# Side-chain replacements in a minibinder against a Nitrospira DUF1349 protein

The starting design is a helical minibinder of 93 residues that rests against a loop-rich surface of a DUF1349 domain-containing protein from Nitrospira. All structures here are computed, and every outcome is calculated from those models rather than measured.

Target sequence: MAVPQDNRFFQRGGFEGFTTYGLCQIVTSFEAYRGVHTFHPVRGEFFAVLDDPRKIDGDGARKKTSRGPKPADTSYLSLSVDSDGRTTVGADGAMLECANVKIDAGKSLWFHWAFSRFDWSPGNDFAVFEAYDGNGTQGSPVYRQLLTQSLDLEKTSQWYSDWRVCAWRPDTNFSGTLRWVVSNGLSTSTGLPRPGGAARPSALLIDCVEID

Starting binder sequence: MRQSLLIFLDMYRFTKEYIGQLEKYATSPEAKALIEDIKSRLAKYEKYENDPELFAEYLEKNGISAEQLEEIAKDIQKKVVALVRLLAKELKQ

Predicted structure:
Amino acid sequence: MAVPQDNRFFQRGGFEGFTTYGLCQIVTSFEAYRGVHTFHPVRGEFFAVLDDPRKIDGDGARKKTSRGPKPADTSYLSLSVDSDGRTTVGADGAMLECANVKIDAGKSLWFHWAFSRFDWSPGNDFAVFEAYDGNGTQGSPVYRQLLTQSLDLEKTSQWYSDWRVCAWRPDTNFSGTLRWVVSNGLSTSTGLPRPGGAARPSALLIDCVEID
Amino acid sequence: MRQSLLIFLDMYRFTKEYIGQLEKYATSPEAKALIEDIKSRLAKYEKYENDPELFAEYLEKNGISAEQLEEIAKDIQKKVVALVRLLAKELKQ
């Protein structure tokens, strides 16, 4: 069976069957910005959090960058038209990959995701799901889905998106690599510095990675 | 209210720092004026930066709701976005 089925709820308490880039954590709960919400697993005891590797220091507005894994390079991602009608350009973040995934035609991949926003304009952190044919992630994905962007949450005065489901049904047999990404972003593409000072980078939460 | 107050002070600190980073890119009178507008709006809250209890007293005394505080933050953020858009346009020239 595909690797997601063997650890689909992260029930092993780790990333068995997955590869991580940047800061990824297995947790039993996750607090949104300033404690406005506490996430719990959709099912079982654990879920995954993809996070910028910078840590919150003591003031709640900043994250130290001297510890933890090197951030994943997300600069290959951009939103050509974001929710303000501008371009959001990725920079760094975290990724979760699952290689050697097979999805027979007529079946779907399902996963639960949630998002905890820690930025505000002009920042526009975002999360995507991708599928790549074959080994690795070179070239273009056969599927890419924008899960959410911080601008959408900000427009509705939300600091988080609670658990939602994404489903993908490939048109033909799929054999390849799945990738989940959370990325820092700036709504206006420029040579200007990115905003700092958020309490934490925005986080993508994942649970229940299933093929039916 | 307590979470809203702390979030507002986070926005204050974030904006003050970010405006400081952007100032060196501001060469036009329009960019400089917008920076000064943002600074003047932030100045009201300077004494509360490290004193959330004093800020809470100020908000209570003046009848400022969590919703009103959020609107103040949104207004400041709109101006920061406008500044970034202006500076980005000027850098292309």
């Amino acid at each position: 069976m595909a690797v997601p089925q063997d650890n689909r709820f992260f029930q092993r308490g780790g990333f068995e069957g997955f590869t991580t880039y940047g800061l990824c954590q297995i947790v039993t709960s996750f607090e949104a910005y300033r404690g406005v919400h506490t996430f719990h697993p959709v099912r079982g005891e654990f879920f995954a959090v993809l996070d910028d590797p910078r840590k919150i220091d003591g003031d709640g507005a900043r994250k130290k960058t001297s510890r933890g894994p090197k951030p994943a390079d997300t600069s290959y991602l951009s939103l050509s038209v974001d929710s303000d009608g501008r371009t959001t350009v990725g920079a760094d973040g975290a990724m979760l990959e699952c290689a050697n995934v097979k999805i027979d035609a007529g079946k779907s991949l399902w996963f639960h995701w949630a998002f905890s926003r820690f930025d505000w304009s002009p920042g526009n952190d975002f999360a995507v799901f991708e599928a790549y044919d074959g080994n690795g992630t070179q070239g273009s994905p056969v599927y890419r889905q924008l899960l959410t962007q911080s601008l959408d949450l900000e427009k509705t005065s939300q600091w988080y998106s609670d658990w939602r489901v994404c489903a993908w049904r490939p048109d033909t047999n799929f054999s390849g690599t799945l990738r989940w990404v959370v990325s820092n972003g700036l709504s206006t593409s420029t040579g200007l510095p990115r905003p700092g000072g958020a309490a934490r980078p925005s986080a993508l939460l994942i649970d229940c990675v299933e093929i039916d | 209210m307590r979470q809203s107050l702390l979030i507002f002070l986070d926005m204050y600190r974030f904006t003050k720092e970010y405006i400081g980073q952007l100032e060196k890119y501001a060469t036009s009178p329009e960019a400089k004026a917008l920076i000064e507008d943002i600074k003047s709006r932030l100045a009201k809250y300077e004494k509360y930066e490290n004193d959330p209890e004093l800020f809470a007293e100020y908000l209570e005394k003046n009848g400022i709701s969590a919703e009103q505080l959020e609107e103040i933050a949104k207004d400041i953020q709109k101006k920061v976005v406008a500044l970034v858009r202006l500076l980005a346009k000027e850098l292309k020239q």

Helices 1 and 4 of the binder form the interface. On helix 1, Q3, L6, I7 and D10 gather around the target loop from Y33 to V36, where D10 hydrogen-bonds to Y33 and forms a salt bridge with R34. Binder M11 and F14 lie against target W120, while binder Y18, L22 and Y25 follow the target loop around P193. On helix 4, E70 and K74 hydrogen-bond to target S157, Q77 touches target W120, V80, V81 and V84 cover target P122, and L87 and L91 meet target L192.

Each variant is compared with the parent sequence, meaning the best design up to that point.

## D10N, F14R, Q21L and E70W

The first variant changes D to N at position 10, F to R at 14, Q to L at 21 and E to W at 70, and is strongly disfavored by the calculation. It yields no reliable pose, so its contacts cannot be read. Asparagine lacks the charge that pairs with target R34, and arginine puts a charge where a ring lay against target W120, P195 and G196. Either could matter, as could the other replacements.

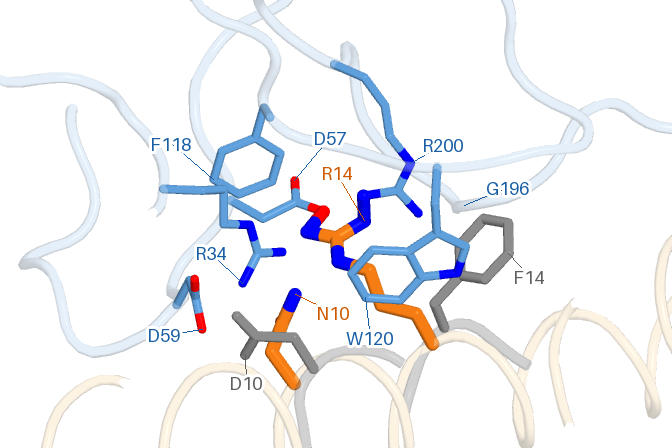
Binder replacements F14R and D10N near target R34, W120 and G196, with old side chains in gray, new ones in orange and target residues in blue. Dashes in these pictures mark polar contacts in a single prediction; the discussion ignores those that don't recur across predictions.

## Q3K and E70Q

Changing Q to K at position 3 and E to Q at 70 is predicted to be tolerated, with little net change. Binder K3 keeps the hydrogen bond to the backbone of target G35 and the contact with V36, but not the bond to the R34 backbone. Binder Q70 only grazes target S157, which E70 hydrogen-bonded. Neither lost bond appears essential here.

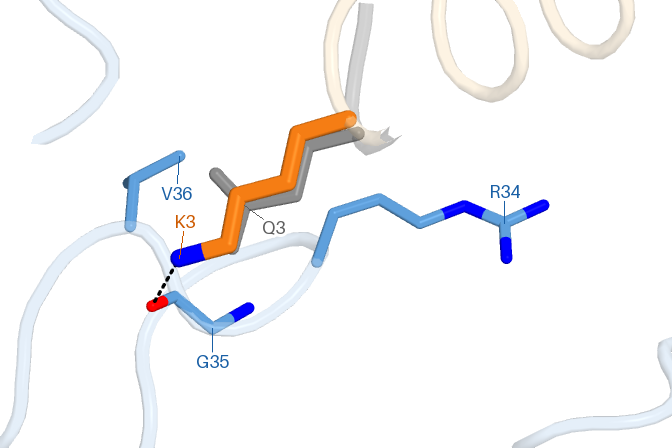
Binder replacement Q3K beside target R34, G35 and V36.

## Q21E and E70D

The calculation favors Q to E at position 21 combined with E to D at 70, and this variant becomes the parent sequence. Binder residue 21 stays at the margin, near target P193. The shorter D70 retains the hydrogen bond to target S157, and binder K74 gains one to the backbone of target E154. Aspartate may seat this end of helix 4 more snugly, although its effect cannot be separated from that of E21.

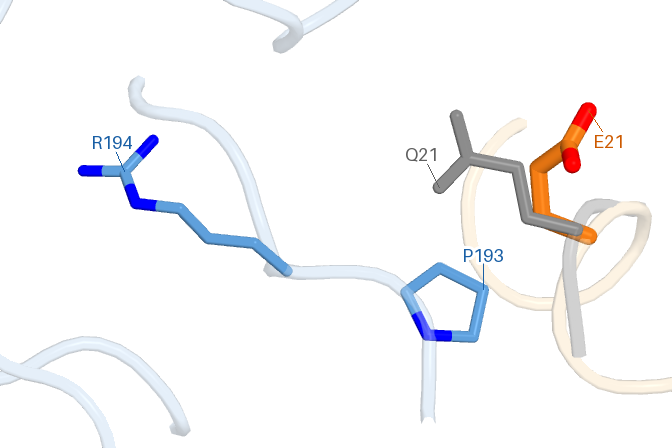
Binder replacement Q21E near target P193 and R194.

## Q3R, D70N, V80T and V81I

Replacing Q with R at position 3, D with N at 70, V with T at 80 and V with I at 81 is predicted to be damaging. Binder R3, T80 and I81 largely preserve the earlier contacts. However, N70 no longer holds target S157, and binder K74 loses its bonds to target E154 and S157. That loosening may outweigh the new contacts of binder F14, E17 and Q77 with target A199, A198 and E154, respectively.

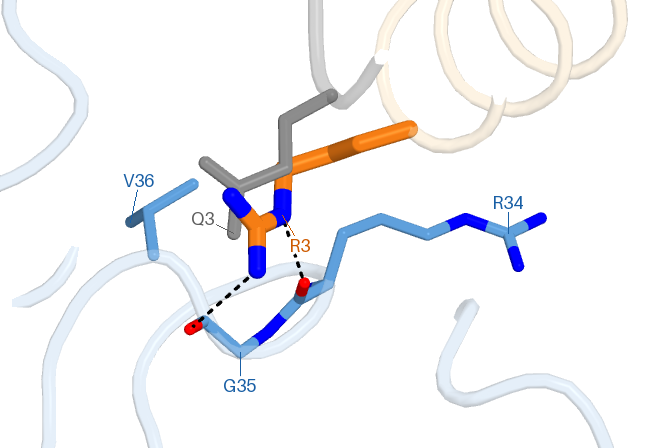
Binder replacement Q3R beside target R34, G35 and V36.

## D10Y and L91S

With D to Y at position 10 and L to S at 91, the variant is heavily disfavored by the calculation and has no dependable pose. Tyrosine cannot make the salt bridge to target R34, and small, polar serine offers little to target L192. The two possible causes remain entangled.

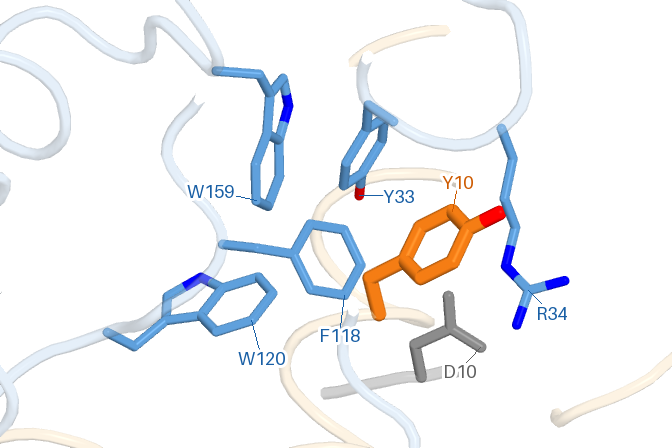
Binder replacement D10Y with target Y33, R34, W120 and W159.

## L6Y, D10W, M11W and Y18I

A variant with L to Y at position 6, D to W at 10, M to W at 11 and Y to I at 18 is predicted to be roughly neutral, and the parent sequence is kept. The binder adopts a different pose. Its Y6 and W10 leave target R34 for the area around target W120, with W10 also reaching P122, L186 and A199. Binder W11 and I18 make no lasting contact. The new aromatic surface may compensate for what is lost, but this says little about these residues in the original pose.

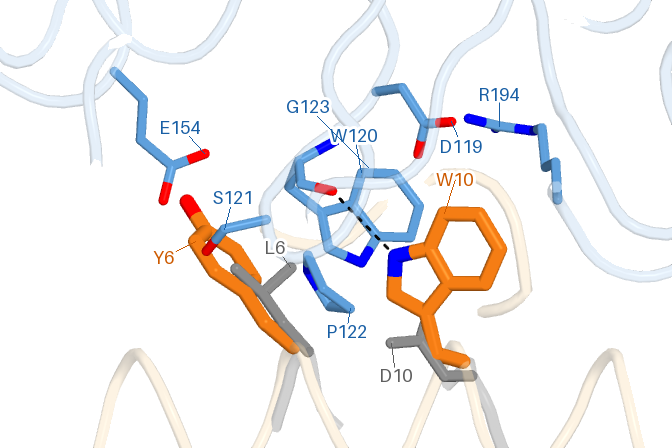
Binder replacements D10W and L6Y near target W120, P122 and E154, with the old binder laid onto the new pose.

## Q3L, K74Y, V80I and A88P

The combination of Q to L at position 3, K to Y at 74, V to I at 80 and A to P at 88 is predicted to be very damaging. Leucine cannot reproduce the side-chain hydrogen bonds to the backbone of target R34 and G35. Binder Y74 merely brushes target E154 and K155, where lysine bonded to both backbones and to S157. Binder I80 still meets target P122, but P88 gives up the contact with target T190 and, lacking a backbone NH, may distort helix 4.

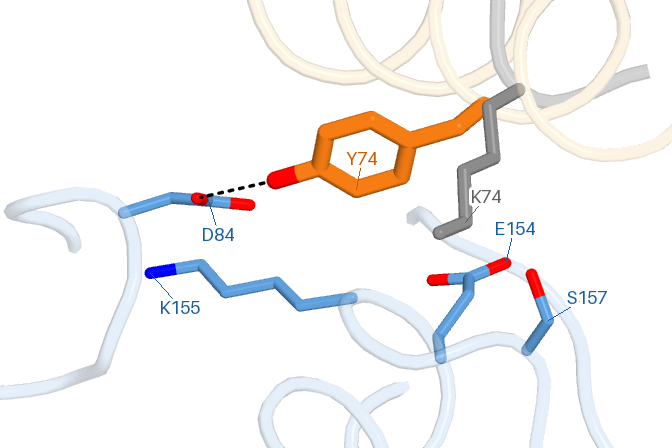
Binder replacement K74Y near target E154, K155 and S157.

## M11L and Q77M

Exchanging M for L at position 11 and Q for M at 77 is predicted to be tolerated without gain, so neither is carried forward. Leucine takes over the nonpolar contact with target W120, while binder residue 77 shifts from target W120 to S121. Binder K74 loses its bond to the target E154 backbone, suggesting that this bond alone is not decisive.

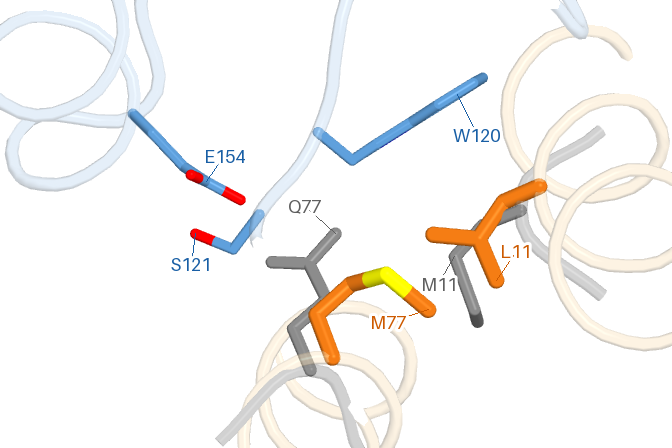
Binder replacements Q77M and M11L with target W120, S121 and E154.

## I7Y, E21P, D70N and V84P

The calculation strongly disfavors I to Y at position 7, E to P at 21, D to N at 70 and V to P at 84 together. No trustworthy pose emerges. Prolines could disrupt both binding helices, and tyrosine may be too large for the space that isoleucine fills against target Y33, R34 and W159.

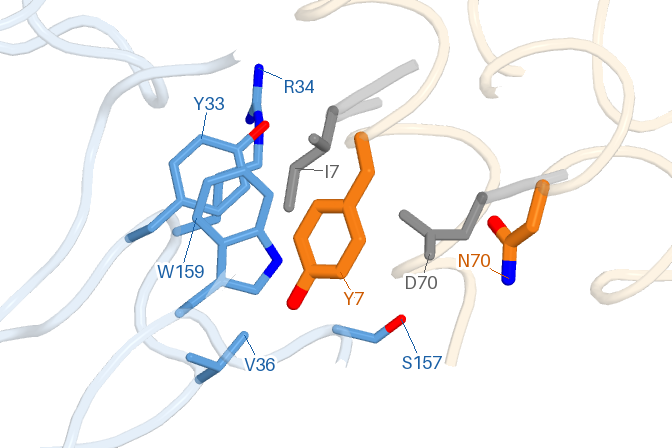
Binder replacements I7Y and D70N with target Y33, R34, S157 and W159.

## I7Q and E17Y

Changing I to Q at position 7 and E to Y at 17 is predicted to be severely damaging. Binder Q7 still touches target Y33 and W159 and even hydrogen-bonds to the latter, but loses R34. Binder Y17 finds no steady partner, where glutamate had skimmed target G58 and D59. Bonds from binder Q3 to target G35 and from binder K74 to target E154 and S157 also disappear. A polar amide is plausibly a poor substitute for isoleucine between these aromatic rings, though Y17 may contribute.

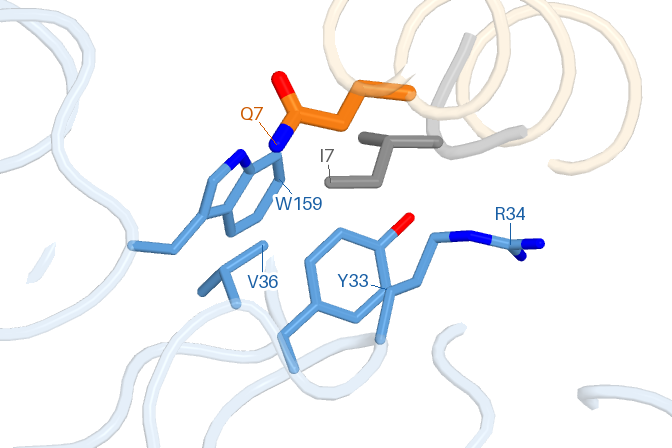
Binder replacement I7Q among target Y33, R34, V36 and W159.

## Q3A, L6I, D10N and R85F

This variant carries Q to A at position 3, L to I at 6, D to N at 10 and R to F at 85, and is sharply disfavored by the calculation. The model cannot place it reliably. Three replacements alter residues that grip target R34, removing side-chain hydrogen bonding and charge. Binder F85 would remove a like-charge approach to target R86, but also the side chain that bonds to the target D84 backbone.

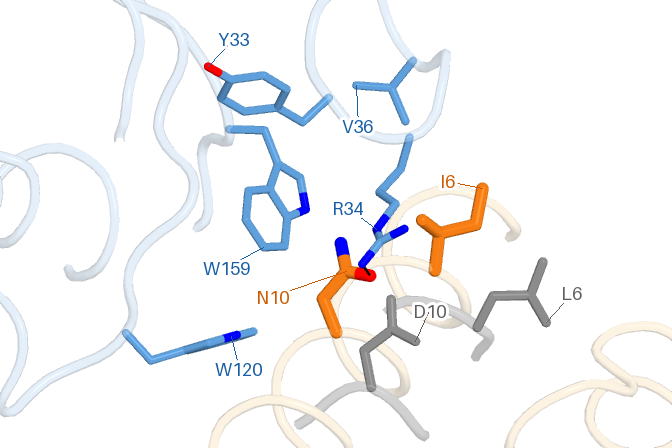
Binder replacements D10N and L6I with target Y33, R34 and V36.

## D10V and L91M

Pairing D to V at position 10 with L to M at 91 is predicted to be highly damaging, and no credible pose results. Methionine remains nonpolar and could in principle cover target L192. Valine can neither hydrogen-bond to target Y33 nor pair with R34, making it the likelier cause.

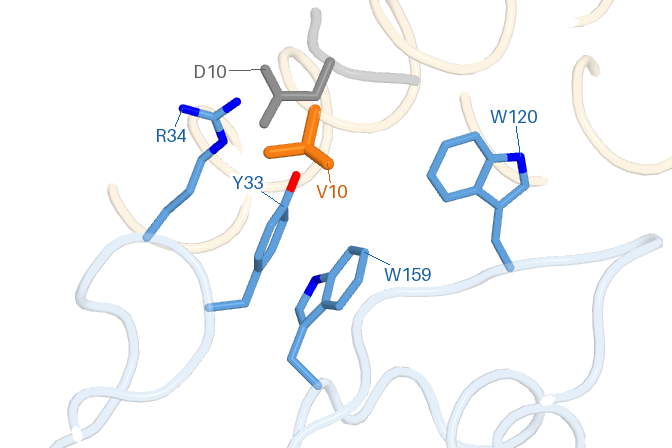
Binder replacement D10V near target Y33, R34, W120 and W159.

## M11L and F14M

The replacements M to L at position 11 and F to M at 14 are disfavored by the calculation. Both new side chains touch target W120, but M14 misses target P195 and G196, and binder K74 loses its bond to target E154. Since L11 and the loss of that bond were tolerated earlier, the likely cause is removal of the broad phenyl ring that spans two target loops.

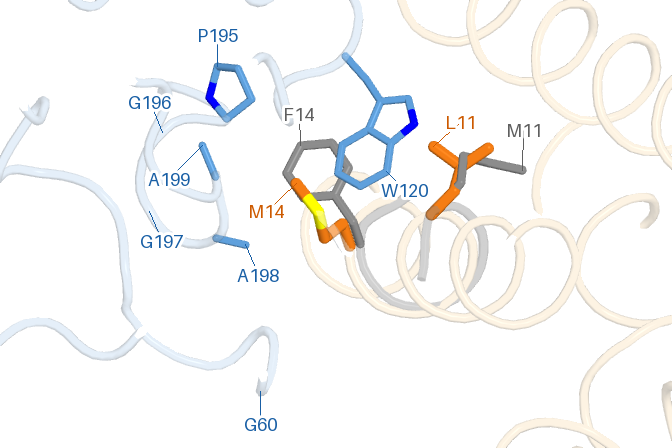
Binder replacements F14M and M11L with target W120, P195 and G196.

## D70S and Q77E

Substituting S for D at position 70 and E for Q at 77 is predicted to be damaging. Binder S70 and K74 both lose target S157, and binder Q3 loses its bond to the target R34 backbone. Binder E77, which replaces a contact with target W120, brings a negative charge close to target E154. Repulsion and lost hydrogen bonds may both contribute.

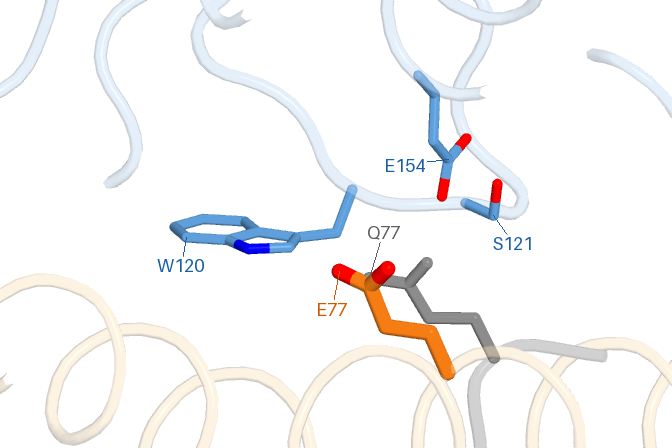
Binder replacement Q77E near target W120, S121 and E154.

## K74A and L91V

The calculation disfavors K to A at position 74 together with L to V at 91. Alanine cannot reach target E154, K155 or S157, and valine makes only glancing contact with target L192. Bonds from binder D70 to target S157 and from binder Q3 to target R34 also lapse. Shorter side chains appear to loosen both ends of helix 4.

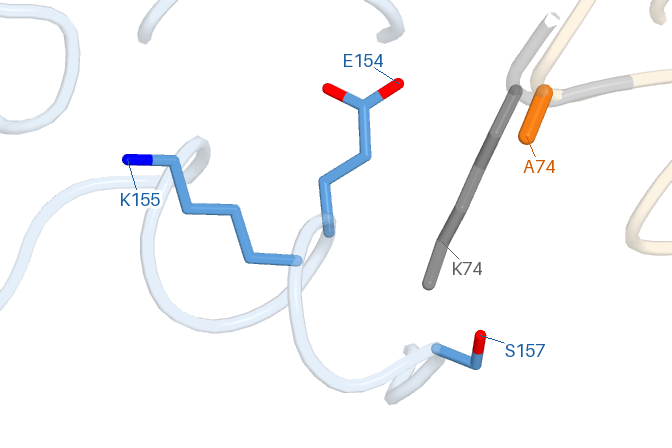
Binder replacement K74A with target E154, K155 and S157.

## D10E and L91N

With D to E at position 10 and L to N at 91, the variant is predicted to be very damaging and lacks a reliable pose. Glutamate keeps the negative charge, so charge at this site does not by itself preserve the interface. Its extra length may spoil the fit to target Y33 and R34, or polar asparagine may be unsuitable beside target L192.

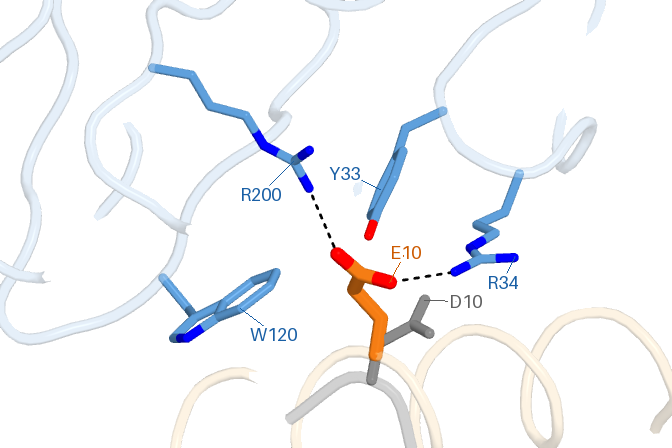
Binder replacement D10E near target Y33, R34, W120 and R200.

## I35L, Q77N, K79R and K89A

Changing I to L at position 35, Q to N at 77, K to R at 79 and K to A at 89 is predicted to be advantageous, and all four enter the parent sequence. Binder N77 trades contact with target W120 for a hydrogen bond to target E154, whose carboxylate suits a neutral amide donor. Binder Y18 loses contact with target P122. Binder positions 35, in helix 2, and 79 and 89 have no steady target contact before or after. N77 is the most visible explanation, but the others could act through the binder's fold.

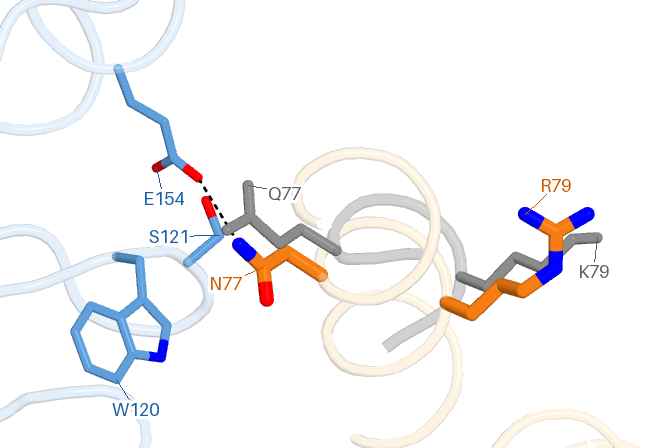
Binder replacements Q77N and K79R with target W120, S121 and E154.

## Q3N, Y18A, E21I and N77D

A variant with Q to N at position 3, Y to A at 18, E to I at 21 and N to D at 77 is strongly disfavored by the calculation. No dependable pose is found. Alanine removes the tyrosine that lies along target P193 to P195 and bonds to the P193 backbone. Aspartate would face target E154 with a like charge, and the shorter N3 might not reach the target R34 and G35 backbone.

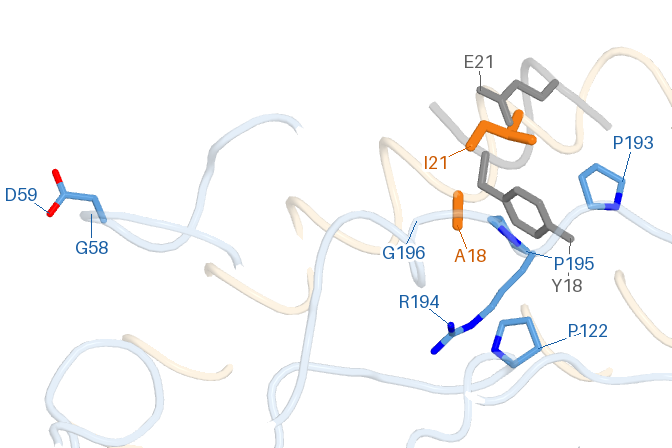
Binder replacements Y18A and E21I near target P122, P193, R194 and P195.

## The final design

The best design carries Q21E, I35L, E70D, Q77N, K79R and K89A. The calculation favors it over the start by a large margin and models its interface with confidence.

Final binder sequence: MRQSLLIFLDMYRFTKEYIGELEKYATSPEAKALLEDIKSRLAKYEKYENDPELFAEYLEKNGISAEQLDEIAKDINKRVVALVRLLAAELKQ

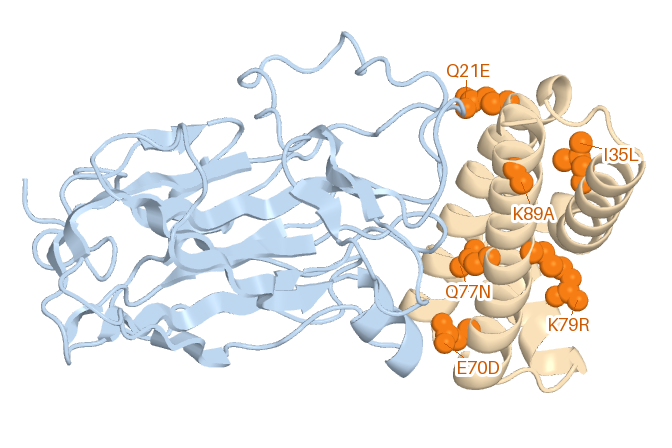
The whole final complex, with the target in pale blue, the binder in pale orange and side chains that differ from the start as orange spheres.

## What the predictions favor against this target

Because replacements came in groups, these preferences are inferred. On binder helix 1, the predictions favor a long hydrogen-bond donor at position 3, nonpolar isoleucine at 7 against target Y33 and W159, and aspartate at 10 for target Y33 and R34. Every variant replacing D10 loses a reliable pose, except one that binds differently in the model. Target W120 accepts methionine or leucine at binder position 11, while the aromatic F14 and Y18 appear to suit the target loop from P193 onward.

On binder helix 4, the predictions favor D70 and K74 for hydrogen bonds around target S157, and neutral N77 facing target E154. Nonpolar binder V80 and V81 cover target P122, and L87 and L91 cover target L192. The calculation disfavors variants that put an acid at position 77, a proline in either binding helix, a polar residue at 7 or 91, or a side chain at 74 that cannot keep lysine's hydrogen bonds.